Biochemist: The target is the phage gp6-like head-tail connector protein from Parvibacter caecicola.

Target sequence: MAAQLGELDAADIPDELLFDHFRIDPEYEEPASLDFARACRAAAYDHVREAYGIDEQTMSAHPSIAIAVLAVARDMFDNRDMEGRAHSNRTVEAVMSSFDFNLI

Starting nanobody, numbered sequentially rather than by an antibody scheme: QVQLVESGGGLVQAGGSLRLSCAASESISSFPLLGWFRQAPGPEREFVATIARSSSEPYYRNSVKGRFTISRDNAKNTVYLQMNNMKPEDTAVYYCAAYRSGGRTVFELFWYWGQGTQVTVSS

Structural biologist: All structures and outcomes here are computed predictions, with no experimental test behind them.

Biochemist: The first step is Y59D, in the binder's CDR2. What happens?

Structural biologist: Predicted binding is weaker. Y59 lies against the target's R38, A39 and A42, whereas the aspartate variant has no reliable bound structure. A short, charged side chain is probably a poor substitute for a ring covering two helical alanines. Y59 stays.

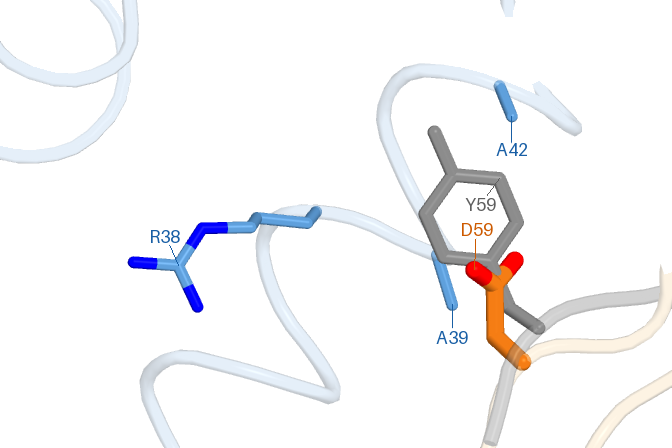
Y59D beside target R38, A39 and A42, with the old side chain gray, the new one orange and target residues blue. These views use one predicted model apiece and draw its polar contacts as dashes; a bond that most other predictions lack is treated as absent in the text.

Biochemist: What about S54L, in the same loop?

Structural biologist: Predicted binding is about the same. Serine hydrogen-bonds to the target's E50, while leucine rests against D46 and E50. The added packing may offset the lost bond. The starting sequence remains the working design.

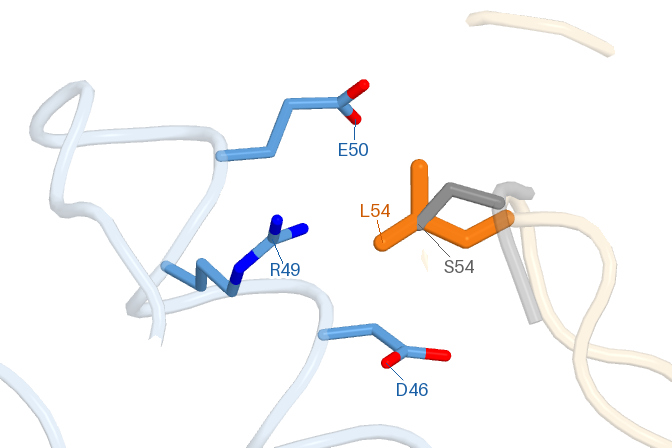
S54L with target D46, R49 and E50.

Biochemist: And T50D+L109M, spanning CDR2 and CDR3?

Structural biologist: The pair is inferior by the score and is dropped. T50 only grazes target A39, while L109 packs against target D75 and forms backbone hydrogen bonds with H87. The variant cannot be placed with confidence. A charge near A39 could be costly, but the two mutations cannot be judged separately.

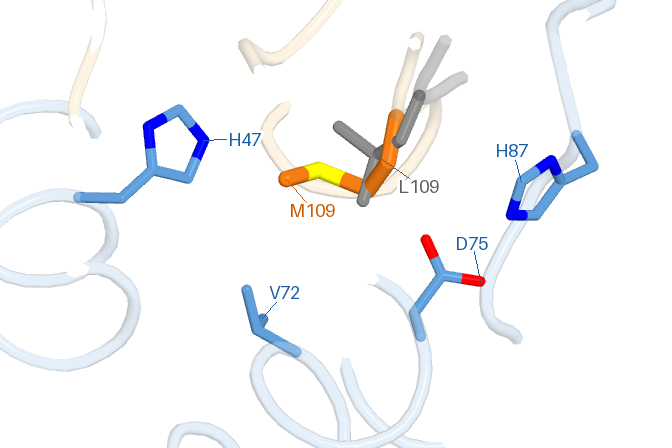
L109M with target H47, V72, D75 and H87.

Biochemist: How does L33F+L109P fare?

Structural biologist: Predicted binding is much stronger, and this becomes the working design. In CDR1, L33 contacts just A43 on the target, but phenylalanine reaches F36, A39, A43 and M76, a nonpolar patch well suited to an aromatic ring. Proline, which has no backbone NH, gives up leucine's contacts with target D75 and H87 and sits against G84. Better filling of the patch is a plausible explanation, though this step isolates neither mutation.

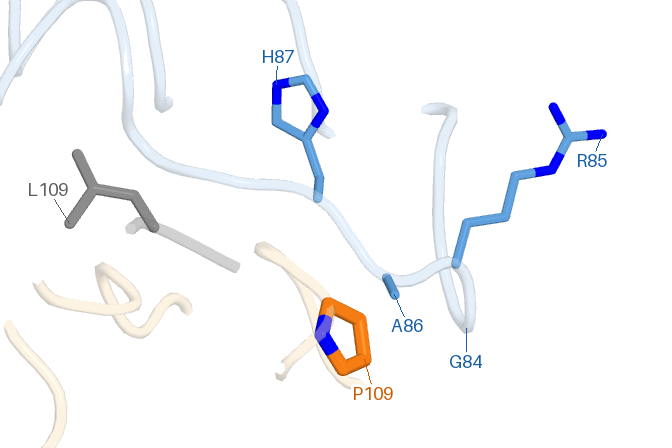
L109P with target G84, R85, A86 and H87, the old binder superimposed on the new pose.

Biochemist: With those two in place, what does P32Y do in CDR1?

Structural biologist: It is roughly level by the score. Tyrosine leans on the target's H47 just as proline does, so the larger ring finds no new partner. P32 stays.

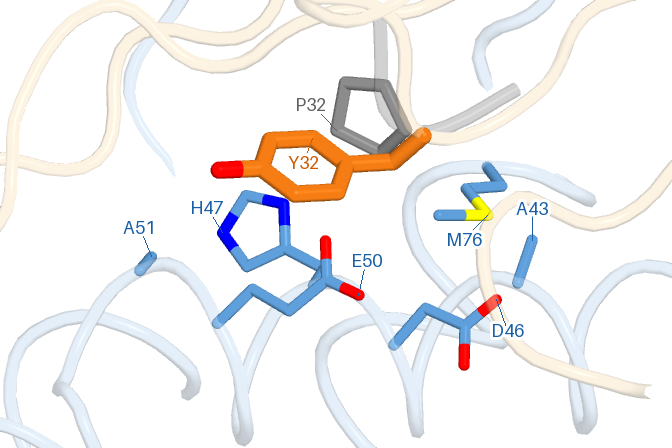
P32Y with target A43, D46, H47, E50, A51 and M76.

Biochemist: And S101Q, in CDR3?

Structural biologist: Predicted binding hardly changes. Serine brushes target H47, and glutamine extends toward V72 and V92 as well without engaging any of them firmly. The mutation is not kept.

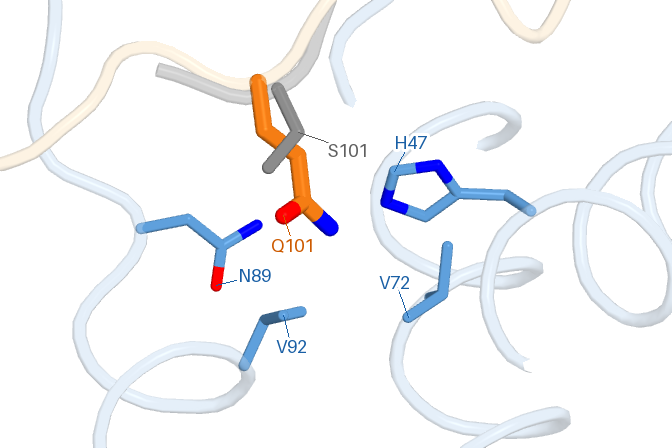
S101Q with target H47, V72, N89 and V92.

Biochemist: What comes of F33M?

Structural biologist: Predicted binding is much weaker, so F33 stays. Methionine still contacts target F36, A39 and A43, and adds C40, but both it and the binder's W111 lose their packing against M76. A flexible chain may fill this space less well than a flat, rigid ring.

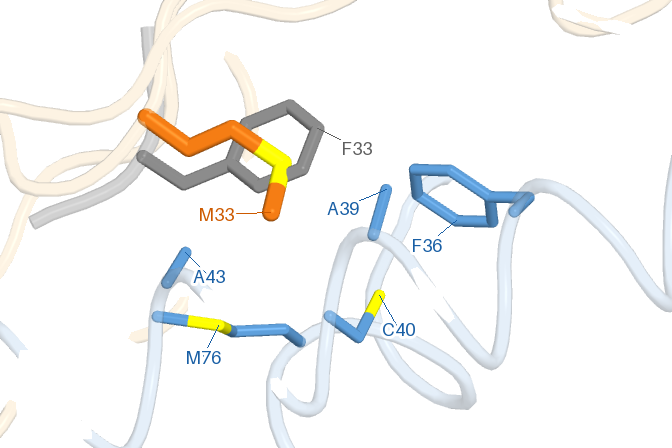
F33M with target F36, A39, C40, A43 and M76.

Biochemist: How about P32K?

Structural biologist: It is far inferior by the score and is discarded. Lysine keeps the contact with target H47 and even adds a salt bridge to E50. Elsewhere, binder S54 loses a hydrogen bond to target R49, and binder W111 loses contact with target N79. These changes do not clearly explain so large a drop, but a new salt bridge evidently guarantees nothing.

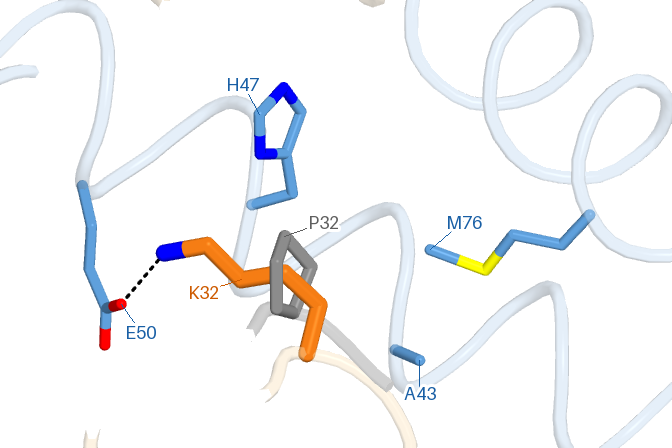
P32K with target A43, H47, E50 and M76.

Biochemist: What happens with S101Y+W111E, both in CDR3?

Structural biologist: Predicted binding is far weaker, with no dependable pose, and neither mutation is kept. W111 normally nestles against the target's F36, M76, N79 and R80 and hydrogen-bonds to the M76 backbone, while S101 scarcely meets H47. Replacing that large ring with a carboxylate is the likelier cause, although the tyrosine could contribute.

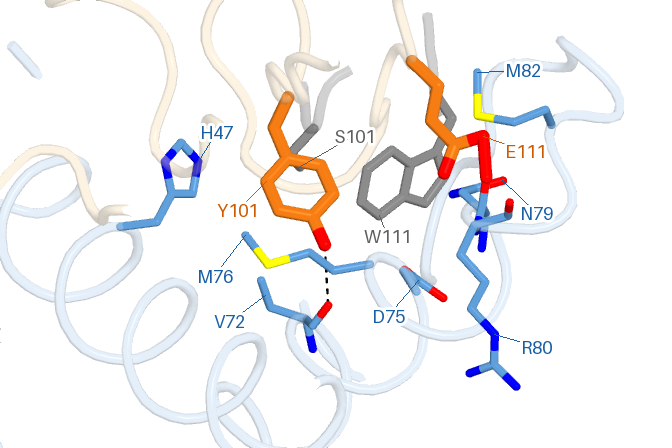
S101Y+W111E with target H47, V72, D75, M76, N79, R80 and M82.

Biochemist: And F33W+R104W?

Structural biologist: This pair is far inferior by the score, so the working design stands. W33 retains target F36 and A43 but loses A39 and M76. In CDR3, R104 gives up a salt bridge to target E93, and its replacement only skims S88 and N89. An oversized ring at 33, the lost charge pair, or both could be responsible.

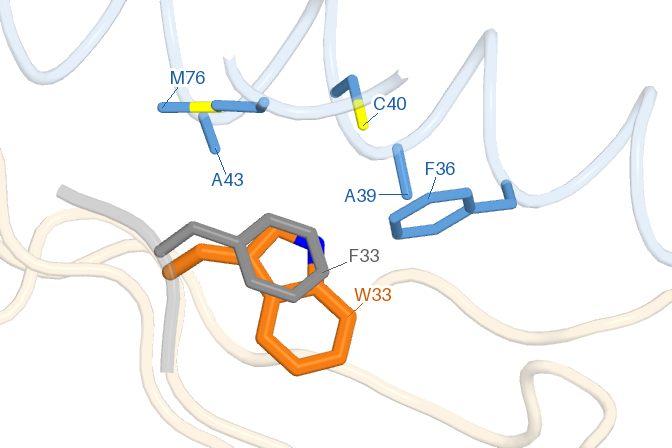
F33W with target F36, A39, C40, A43 and M76.

Biochemist: What does E108N do in CDR3?

Structural biologist: Predicted binding is stronger, and N108 joins the working design. It preserves the backbone-to-backbone hydrogen bond with target H87 and adds packing against A86. Next door, the binder's P109 gains a backbone hydrogen bond to H87. The shorter, neutral side chain may let this stretch settle closer to the target loop.

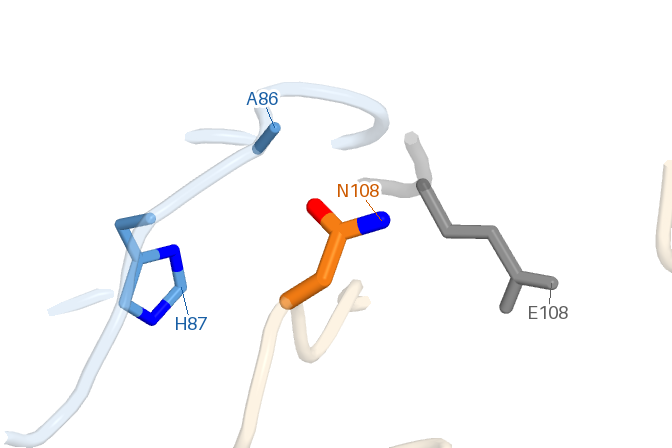
E108N with target A86 and H87, the old binder superimposed on the new pose.

Biochemist: How does P32Y behave on this background?

Structural biologist: Here predicted binding is weaker, and proline stays. Tyrosine contacts target D46 as well as H47, but binder S54 loses its hydrogen bonds to D46 and E50, and binder Y99 comes away from target D75. The ring may disturb its neighbours. Since the same mutation is neutral earlier, its effect seems to depend on the surrounding design.

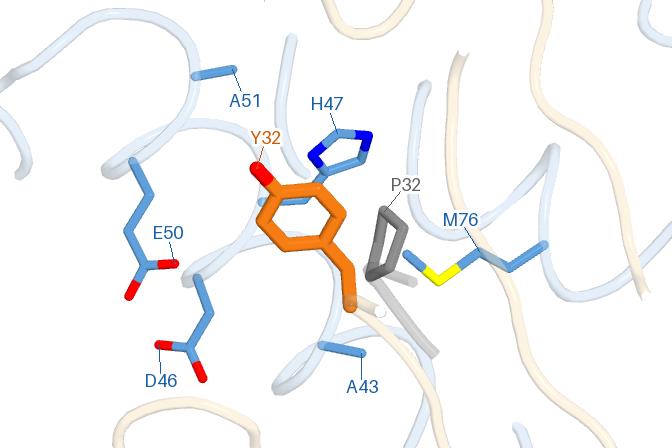
P32Y with target A43, D46, H47, E50, A51 and M76.

Biochemist: What about A52I, in CDR2?

Structural biologist: It is superior by the score and is carried forward. Alanine hardly reaches target D46, whereas isoleucine packs against A42 and A43. Those small residues leave room on the helix face, which a branched hydrophobic side chain plausibly fills. Binder P32 also gains contact with target A43, and binder R53 with D46 and E50, although a few contacts go, including the hydrogen bond from binder S54 to E50.

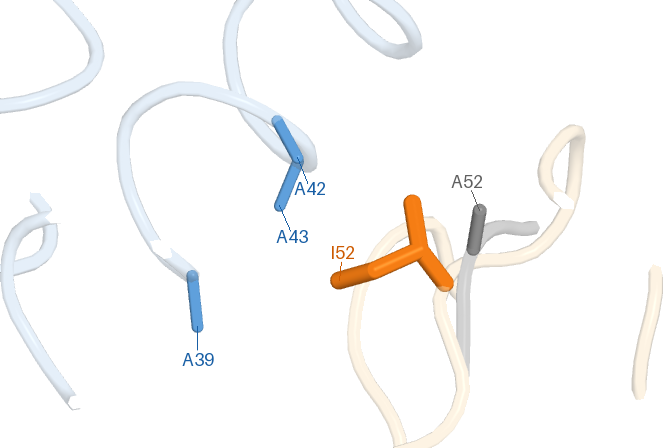
A52I with target A39, A42 and A43.

Biochemist: And F33L, which restores the starting residue?

Structural biologist: Predicted binding is weaker, so F33 is retained. Both residues contact target F36 and A43 here, and leucine even adds M76, so the partners alone do not explain the result. This single mutation does show that phenylalanine is favored in its own right, perhaps for its broad aromatic face near F36.

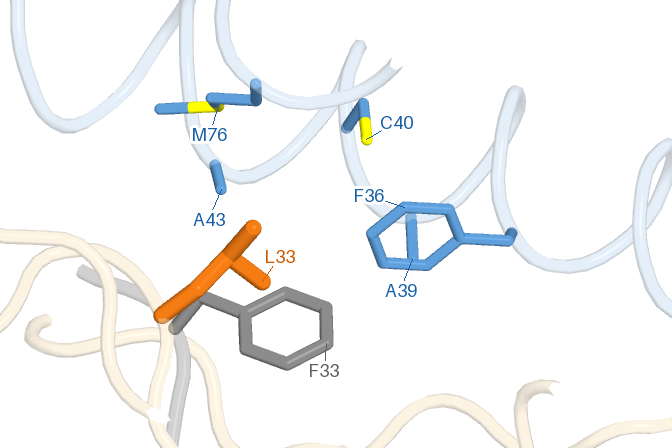
F33L with target F36, A39, C40, A43 and M76.

Biochemist: What is the effect of R104H+F107I?

Structural biologist: Predicted binding is essentially unchanged, and the pair is not adopted. In the working design, R104 now hydrogen-bonds with target A51 and Y52 and packs against Y52; histidine merely grazes A51. F107 only brushes target H87, S88 and E93, while isoleucine rests on E93. The changes may cancel, or both may matter little.

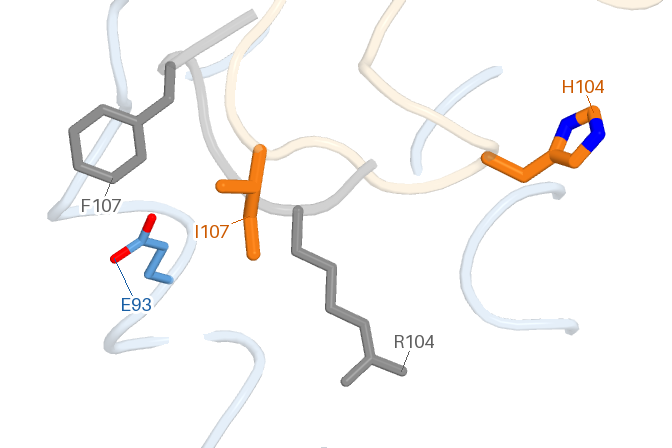
R104H+F107I with target E93, the old binder superimposed on the new pose.

Biochemist: And F107L by itself?

Structural biologist: It is comparable by the score. Leucine also settles against target E93, while contacts elsewhere are both gained and lost. This position does not appear to need an aromatic ring, but F107 stays.

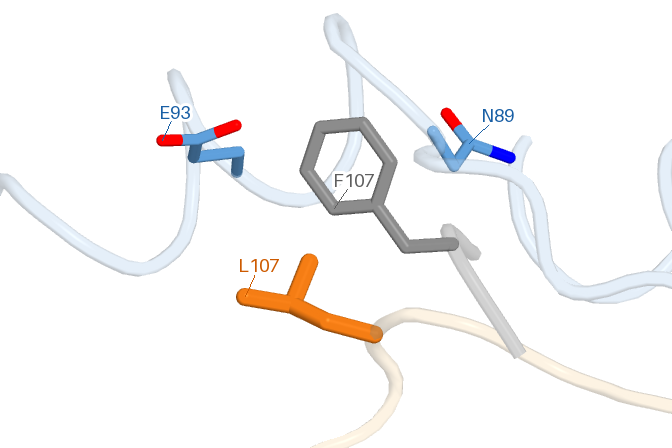
F107L with target N89 and E93, the old binder superimposed on the new pose.

Biochemist: How does S101L+G103N turn out?

Structural biologist: There is no clear change in predicted binding, and neither is kept. L101 turns a glancing contact with target H47 into real packing. G103 lies just within reach of target H47 and A51, while asparagine finds no stable partner. Extra packing here seems to bring little, at least in this pairing.

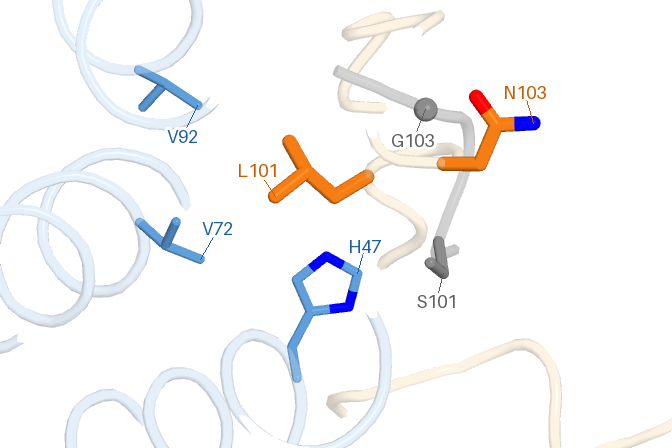
S101L+G103N with target H47, V72 and V92, the old binder superimposed on the new pose.

Biochemist: What about P32L?

Structural biologist: Predicted binding stays about level, so P32 remains. Leucine keeps target H47 and trades A43 for D46. Binder R53 loses its salt bridge to D46, while binder F33 and I52 pick up target M76 and A39, respectively. These shifts may roughly balance.

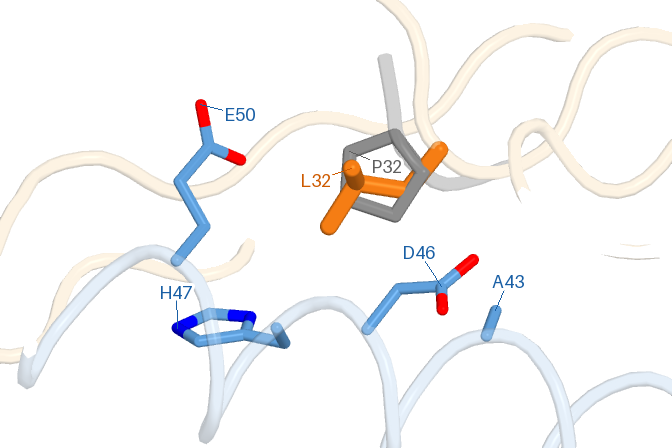
P32L with target A43, D46, H47 and E50.

Biochemist: Which design is best overall?

Structural biologist: The one carrying L33F+A52I+E108N+L109P. Its predicted binding is much stronger than the starting nanobody's, and its interface is modelled with confidence.

Its sequence is: QVQLVESGGGLVQAGGSLRLSCAASESISSFPFLGWFRQAPGPEREFVATIIRSSSEPYYRNSVKGRFTISRDNAKNTVYLQMNNMKPEDTAVYYCAAYRSGGRTVFNPFWYWGQGTQVTVSS

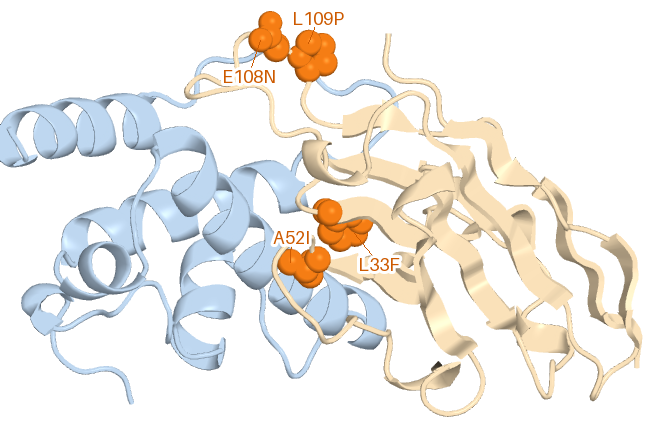
The whole final complex, with the target pale blue, the binder pale orange and side chains that differ from the start as orange spheres.

Biochemist: So what does this target want from a binder?

Structural biologist: The predictions favor hydrophobic cover over the target's F36, A39, A42, A43 and M76. On the binder, that means phenylalanine at 33, isoleucine rather than alanine at 52, tyrosine at 59 and probably tryptophan at 111. The binder's F37, F47, Y99 and W113 extend that aromatic surface, while R53 and S54 make polar contacts with target D46, though of these only S54 is varied. Beside the target loop at A86 and H87, neutral asparagine is preferred to glutamate at 108; the separate contribution of P109 is unknown.

The predictions argue against leucine or methionine at 33, aspartate at 59, and lysine or, depending on background, tyrosine in place of P32. Acidic residues at 50 and 111 and tryptophan at 33 are also suspect, but appear only in pairs. Binder positions 54 and 107 tolerate aliphatic replacements and 101 tolerates glutamine, all without gain, so the better prospect is a well-fitted nonpolar side chain against the target's alanine-rich helix.